Q: Which surface of the target does this minibinder cover? The target is a DUF1232 domain-containing protein from Bacillaceae.

Target sequence: MKWNLSQLLAKRHAYTPKAKALLQDKEKSKELLANVSTKATDNKGKLAEIWSDLQLMVDMLRDWRKGAYTHLPTKSLLMIAATFLYFLSPIDFVPDFIPGGLLDDVALIAFTFKQIQQDVAAYKQWKHQQPIEPQTTGAAGAL

Starting binder sequence: SDDDEDDERFVLYQFVKFIIETLEAALEKGKMSKDEMKKMLEEIKKEVPDNPDIQKLVEDALKKLD

Predicted starting complex, target first:
């Protein structure tokens, strides 16, 4: 399906309030992460180039959602969540004004990762300083 | 709230930046002409007239075409 610029911008603008709602709802954010992980695994070959970047973004959102990593800025959270909503979209759009293959999931994930590089670096430093992940026991272990 | 509007403007800014960078890559690869690029940049300005940060992004991209 082809989109003009107005339709594309309107659709992307709508993702910000959806992303905010998802980040405020523990069940919806858990579902978002599960759906992203499933689609990523099903498409691992196509995502090979940005696989580690995608997994870091998933880990950052997951550790934030669990309350383990609270230093992730709201803007980076929103960028990650909006990117995941785009990634989960059932329609692969190539807008009619952009040559085919240049506006795709891989390109957007790479762009998002680039924009949040400083926050990724901070997360990796924090994660490196975690000698043993906190034990999740009992009911909490199921997520 | 004012924070919510800032977040929405930030995400839109980043997405427009992504579009412009994608168009610039297409231009470099010969998949888009300079005239086509100028037309798309003018369309972006038209679609988001009240966003000075996006207007500057577009103006900077237009200058690169000279």
């Amino acid at each position: 399906m082809k989109w003009n610029l107005s339709q594309l911008l309107a659709k992307r603008h709508a993702y910000t309030p959806k992303a905010k709602a998802l980040l405020q709802d523990k069940e919806k954010s858990k579902e978002l992460l599960a759906n992203v992980s499933t689609k990523a695994t099903d498409n691992k070959g196509k995502l090979a180039e940005i696989w580690s970047d995608l997994q870091l973004m998933v880990d950052m959102l997951r550790d934030w959602r669990k309350g383990a990593y609270t230093h992730l800025p709201t803007k980076s959270l929103l960028m990650i969540a909006a990117t995941f909503l785009y990634f989960l979209s059932p329609i692969d759009f190539v807008p009619d004004f952009i040559p085919g293959g240049l506006l795709d999931d891989v390109a957007l994930i790479a762009f998002t990762f680039k924009q949040i590089q400083q926050d990724v670096a901070a997360y990796k430093q924090w994660k490196h300083q975690q000698p043993i992940e906190p034990q999740t026991t009992g009911a909490a272990g199921a997520l | 709230s004012d924070d919510d509007e800032d977040d929405e403007r930030f995400v839109l800014y980043q997405f427009v930046k992504f579009i412009i960078e994608t168009l610039e890559a297409a231009l470099e690869k010969g998949k888009m002409s300079k005239d086509e690029m100028k037309k798309m940049l003018e369309e972006i300005k038209k679609e988001v007239p009240d966003n000075p940060d996006i207007q500057k992004l577009v103006e900077d991209a237009l200058k690169k075409l000279d």

A: It covers a largely helical, hydrophobic surface with some basic residues. The binder's first helix lies across target Arg12, Thr16, Met79 and Phe111, while its second meets target Leu5 and Leu9. All structures and binding effects here are inferred by computation, not measured.

Q: Each trial alters the best binder so far, the baseline. The first is E8K+V11L+L23M+M40N. Binder Glu8 and Val11 touch target Thr16, Leu23 grazes target Phe97 and Ile98, and Met40 meets that same Phe97. Would this variant hurt the binder's grip?

A: No, predicted binding holds about steady, and the baseline stays. In a different pose, binder Lys8 has no lasting partner, Leu11 meets target Leu9 and Phe111, and Met23 and Asn40 reach target Pro99. Gains and losses may cancel.

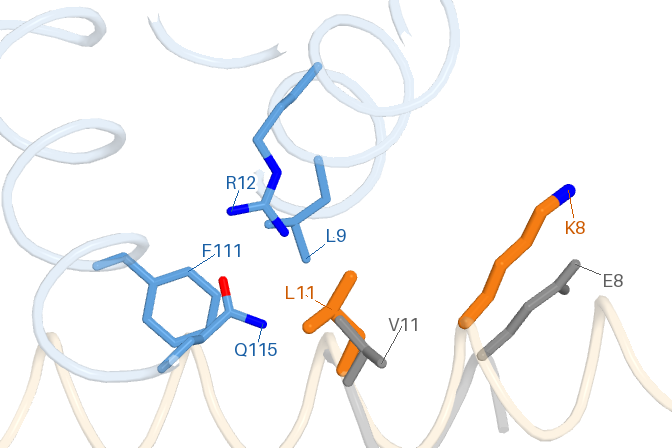
V11L+E8K near target Leu9, Arg12 and Phe111, with the old binder overlaid on the new pose, old side chains gray, new ones orange and target residues blue. Throughout, dashed lines are the polar contacts of just the one model drawn; the text counts only contacts that most of the models share.

Q: Binder Gln14 rests against target Met79. Does Q14F push affinity up or down?

A: Up, by prediction, making this the baseline. Phe14 keeps target Met79 and adds target Phe111, Thr112 and Gln115. The ring probably bridges these helical patches with more nonpolar surface than glutamine offers.

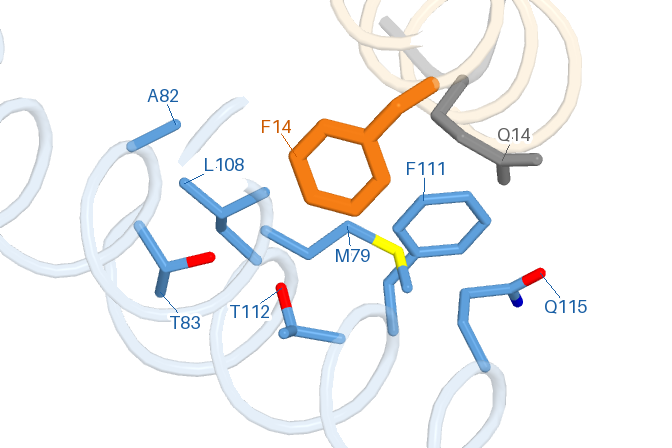
Q14F among target Met79, Phe111, Thr112 and Gln115.

Q: Binder Thr22 touches Leu102 and Leu103 in a target loop, and Glu43, in the second helix, only brushes target Leu5. Is T22R+E43L a stronger binder?

A: Yes, it is predicted to be stronger, and both changes carry forward. Arg22 keeps those loop contacts, reaches target Ala107 and hydrogen-bonds to the backbone of target Leu102. Leu43 settles against target Leu5, plausibly a better match than a charged group. Either change could be responsible.

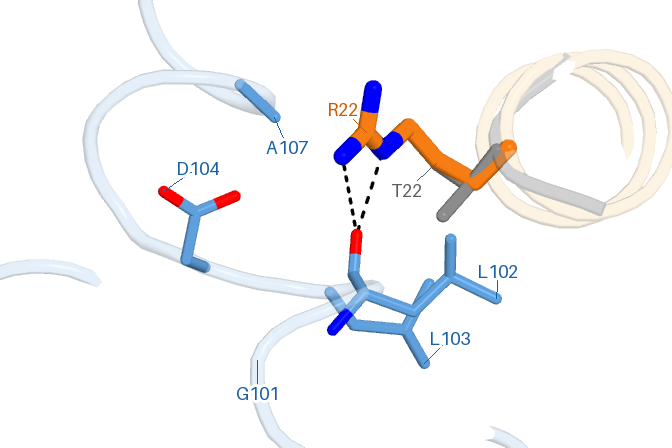
T22R beside target Leu102, Leu103 and Ala107.

Q: Binder Asp6 has no stable partner, while Phe15 lies against target Arg12, Tyr15, Ala82 and Leu108. With D6E+F15Q, would you call the result stronger or weaker?

A: Far weaker, as modelled. The pose shifts, Gln15 hydrogen-bonds to target Asp104, and Glu6 stays unengaged. In this setting, the new bond may not repay the lost aromatic packing.

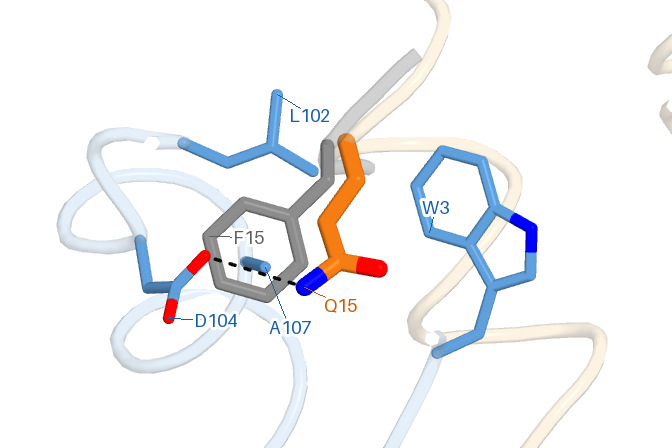
F15Q near target Leu102, Asp104 and Ala107, with the old binder overlaid on the new pose.

Q: Binder Val11 touches target Thr16 and Leu78, while Tyr13 makes no lasting contact. Does V11M+Y13H strengthen or weaken the complex?

A: It greatly weakens the predicted complex. No reliable arrangement emerges, so contacts cannot tell us which change is responsible.

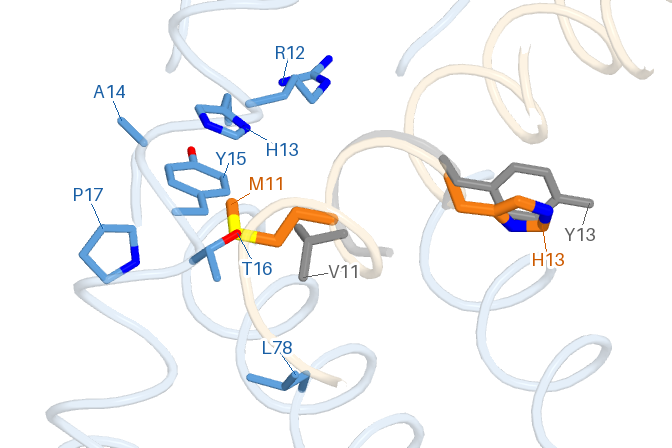
V11M+Y13H placed on the earlier pose, near target Arg12, Thr16 and Leu78.

Q: Binder Val11 and Phe15 sit as before, Leu12 touches target Leu9, and Lys46 is unengaged. Does V11M+L12E+F15Q+K46R raise, lower or preserve binding?

A: It raises predicted binding and becomes the baseline. Met11 spans target Thr16, Leu78 and Met79. Glu12 forms a salt bridge with target Arg12, while Gln15 hydrogen-bonds to that arginine's backbone and touches target Tyr15. Arg46 stays free, and binder Asp6 and Asp7 gain salt bridges to target Lys75.

V11M and F15Q each appear in an earlier losing pair, so context seems to matter. Perhaps Glu12 holds the target's arginine where Gln15 can reach it, though no change is isolated.

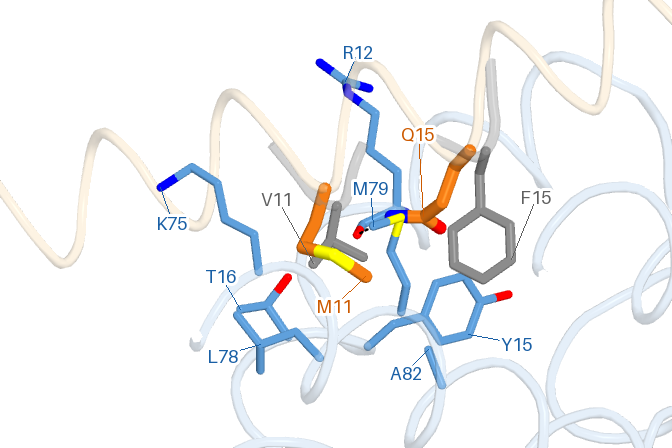
F15Q+V11M with target Arg12, Tyr15, Thr16, Leu78 and Met79.

Q: Binder Met11 and Phe14 share target Met79, Leu23 now touches target Leu102, and Leu43 meets target Leu5 and Ser6. Would M11L+F14Q+L23M+L43E hurt the grip?

A: Yes, it is expected to weaken binding. Leu11 keeps the same partners, but Gln14 retains only target Met79, Glu43 only target Leu5, and Met23 disengages. Reduced hydrophobic contact is a likely cause.

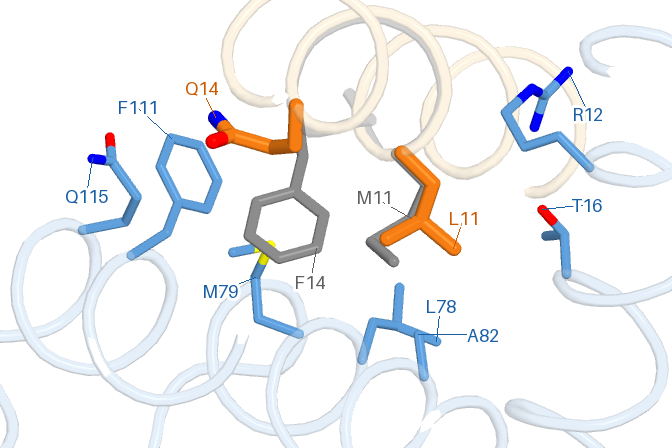
M11L+F14Q near target Thr16, Met79 and Phe111.

Q: What about L23M alone, replacing the leucine against target Leu102? Does affinity go up or down?

A: Down, in the prediction. Met23 only skims target Leu102, and binder Val48 loses target Arg12. Branched leucine may fit this loop better than flexible methionine in the present pose.

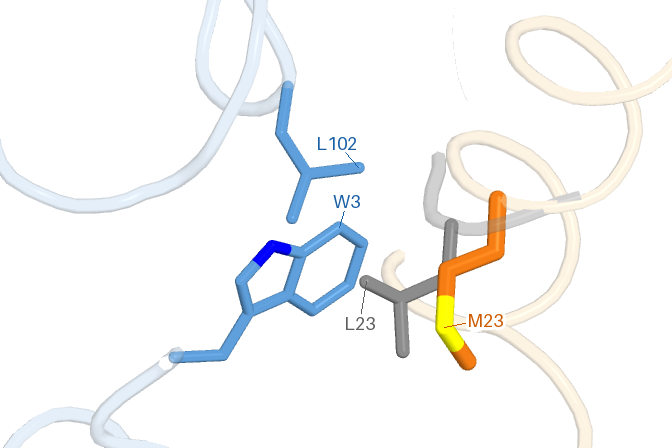
L23M with target Trp3 and Leu102.

Q: Binder Asp6 pairs with target Lys75, and Glu21 leans on target Phe111. Is D6E+E21M a stronger binder?

A: No, it is computed to be much weaker. Met21 touches target Ala107, Leu108 and Phe111, but neither Glu6 nor binder Asp7 pairs with target Lys75. The added nonpolar contact apparently cannot offset losses elsewhere.

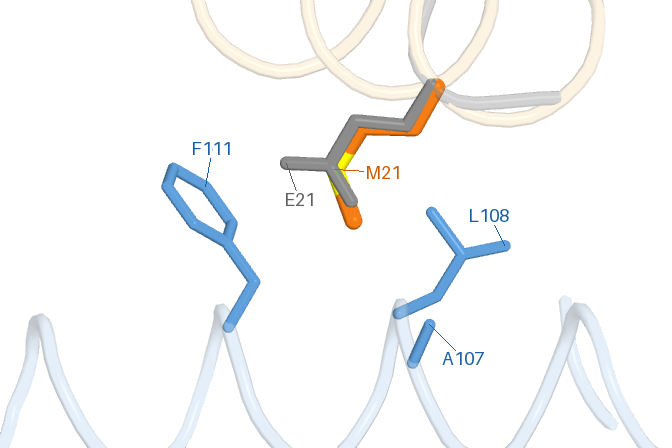
E21M near target Ala107, Leu108 and Phe111, with the old binder overlaid on the new pose.

Q: Binder Met11 and Phe14 cover the patch around target Met79. Glu47 touches target Leu9 and makes a backbone hydrogen bond to target Arg12, which binder Val48 also contacts. Would M11S+F14I+E47L+V48D be stronger or weaker?

A: Much weaker by prediction, with no dependable pose. Shrinking the side chains at binder positions 11 and 14 could remove important packing, but the other changes may contribute.

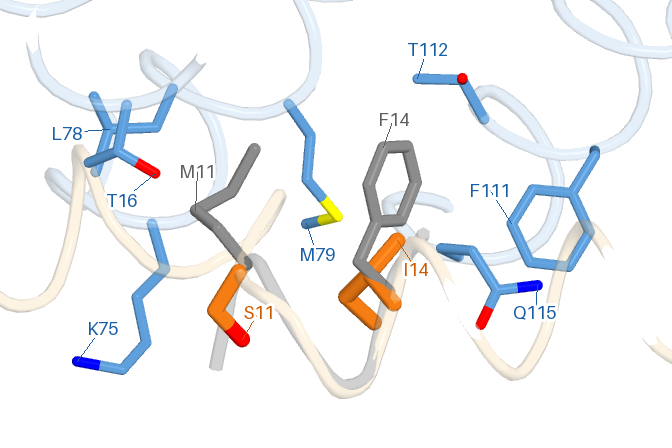
F14I+M11S placed on the earlier pose, near target Thr16, Met79 and Phe111.

Q: Binder Asp6 pairs with target Lys75, and Leu23 meets target Leu102. Does D6E+L23M strengthen or weaken the complex?

A: It weakens the modelled complex. Glu6 keeps the salt bridge this time, while Met23 loses its hold on the target. L23M may be enough to explain this, given its effect alone.

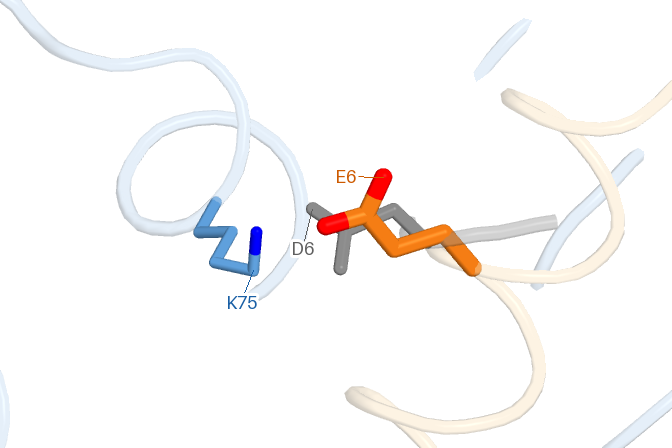
D6E beside target Lys75.

Q: Binder Met11 lies on target Thr16, Leu78 and Met79, and Glu21 on target Phe111. Does M11V+E21L raise, lower or preserve binding?

A: It sharply lowers predicted binding, leaving no trustworthy pose to explain why. Valine is tolerated in earlier baselines, so either the binder now depends on methionine's reach or losing Glu21 is costly, or perhaps both.

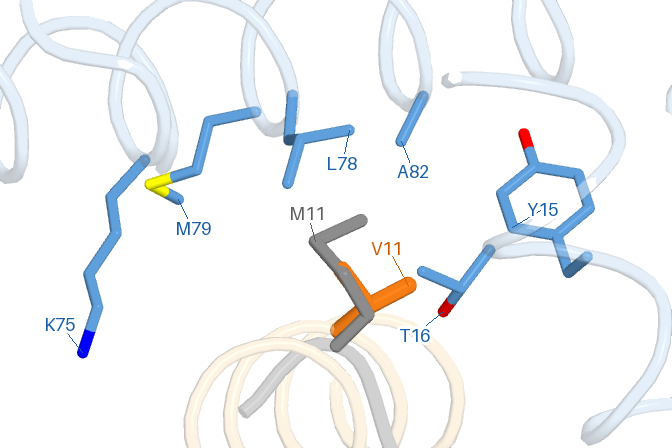
M11V near target Thr16, Leu78 and Met79.

Q: Binder Ile20 has no regular target partner, while Leu23 touches target Leu102. Would I20V+L23M hurt the grip?

A: Yes, weaker binding is predicted. Neither new residue engages the target, and binder Gln15 loses its hydrogen bond to the backbone of target Arg12. This fits a cost from L23M, leaving the effect of I20V unclear.

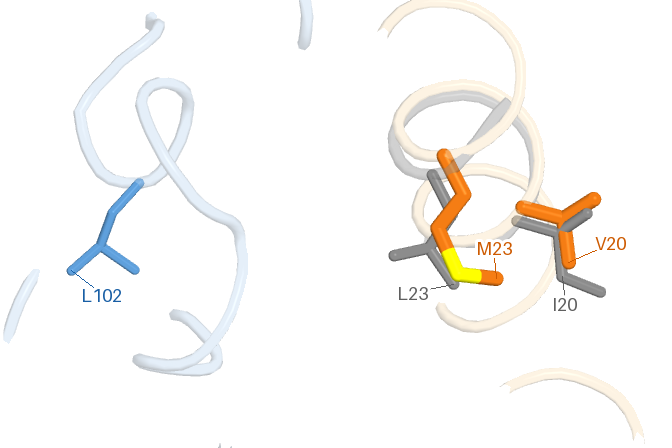
L23M+I20V with target Leu102.

Q: Binder Glu12 and Glu47 both engage target Arg12, and Glu47 also touches target Leu9. What is your opinion of E12L+E47D: affinity up or down?

A: Far down, as computed, and the pose is uncertain. Leucine cannot form the salt bridge, and aspartate has less reach than glutamate, so the hold around target Arg12 plausibly suffers.

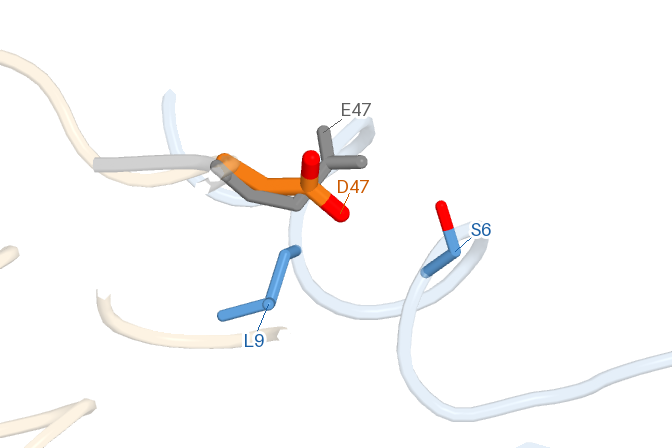
E47D placed on the earlier pose, near target Ser6 and Leu9.

Q: Binder Phe14 bridges target Met79 and Phe111, while Gln15 meets target Arg12 and Tyr15. Is the swap F14Q+Q15F a stronger binder?

A: No, it is predicted to be far weaker, without a settled pose. The composition is unchanged, which suggests that the placement of the ring and the amide matters.

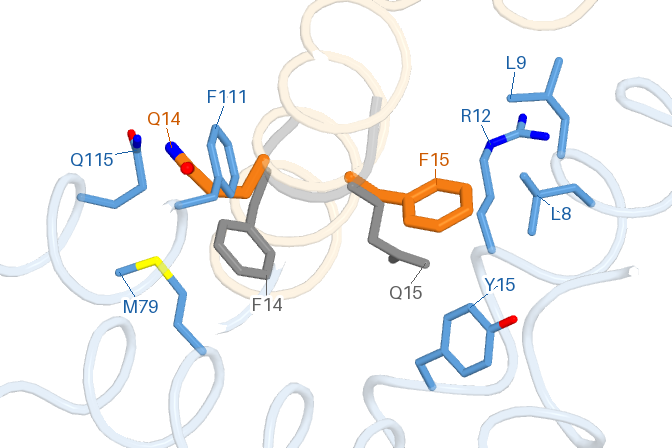
Q15F+F14Q placed on the earlier pose, near target Arg12, Tyr15, Met79 and Phe111.

Q: Binder Lys17 and Glu21 touch target Phe111, and Lys17 hydrogen-bonds to target Gln115. Binder Arg9 and, in the third helix, Ala61 are unengaged. Would you call R9L+K17Q+E21M+A61T stronger or weaker?

A: Far weaker, in the prediction. Gln17 keeps target Phe111 but lacks the hydrogen bond, Met21 touches target Leu103 and Phe111, and Leu9 and Thr61 remain unengaged. The salt bridges to target Lys75 vanish, as in the other E21M trial, hinting that this change disturbs how the helix sits.

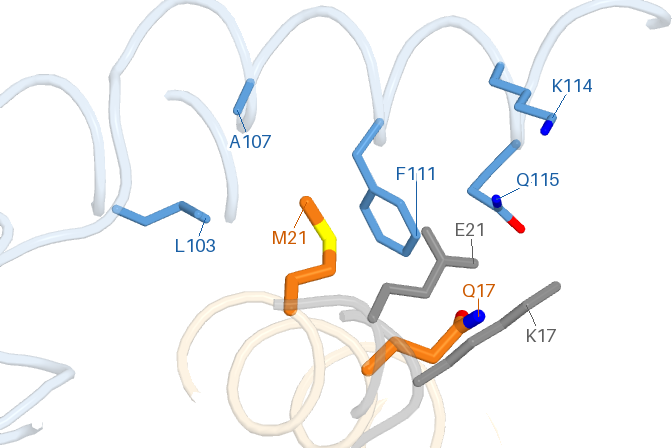
E21M+K17Q near target Leu103, Phe111 and Gln115.

Q: Which design is best overall?

A: The one from the sixth trial, carrying V11M+L12E+Q14F+F15Q+T22R+E43L+K46R. It is predicted to bind far better than the start, with a confidently modelled interface.

Its sequence is: SDDDEDDERFMEYFQVKFIIERLEAALEKGKMSKDEMKKMLELIKREVPDNPDIQKLVEDALKKLD

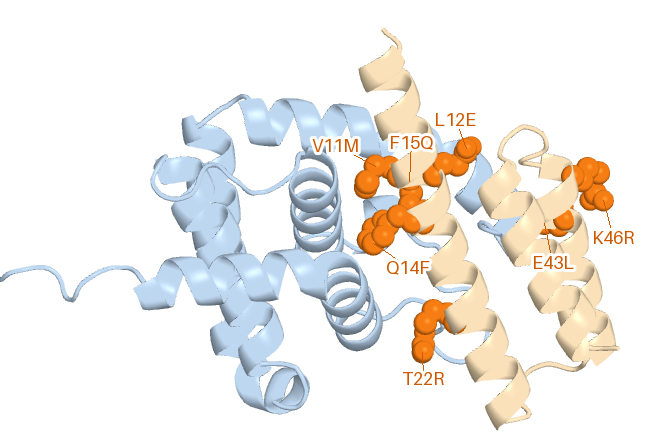
The final complex, with the target pale blue, the binder pale orange and side chains that differ from the start as orange spheres.

Q: What does this target want from a binder?

A: The predictions favor a first helix with a hydrophobic middle: Phe10, Met11, Phe14 and Phe18 covering the surface around target Met79 and Phe111. Phe14 has the clearest support, since it helps as a lone change. They also favor Arg22 and Leu23 against target Leu102, and a nonpolar Leu43 against target Leu5.

Around that middle, they favor matched polar groups: binder Glu12, Gln15 and Glu47 around target Arg12, aspartates at 4, 6 and 7 facing target Lys20 and Lys75, and Lys17 reaching target Gln115. Most of these are judged only in combination or from the modelled contacts.

They disfavor methionine at binder position 23, along with combinations that remove Phe14, shorten Met11, strip the partners of target Arg12 or make Glu21 hydrophobic. Extra nonpolar contact seems useful only when the rest of the interface stays in place.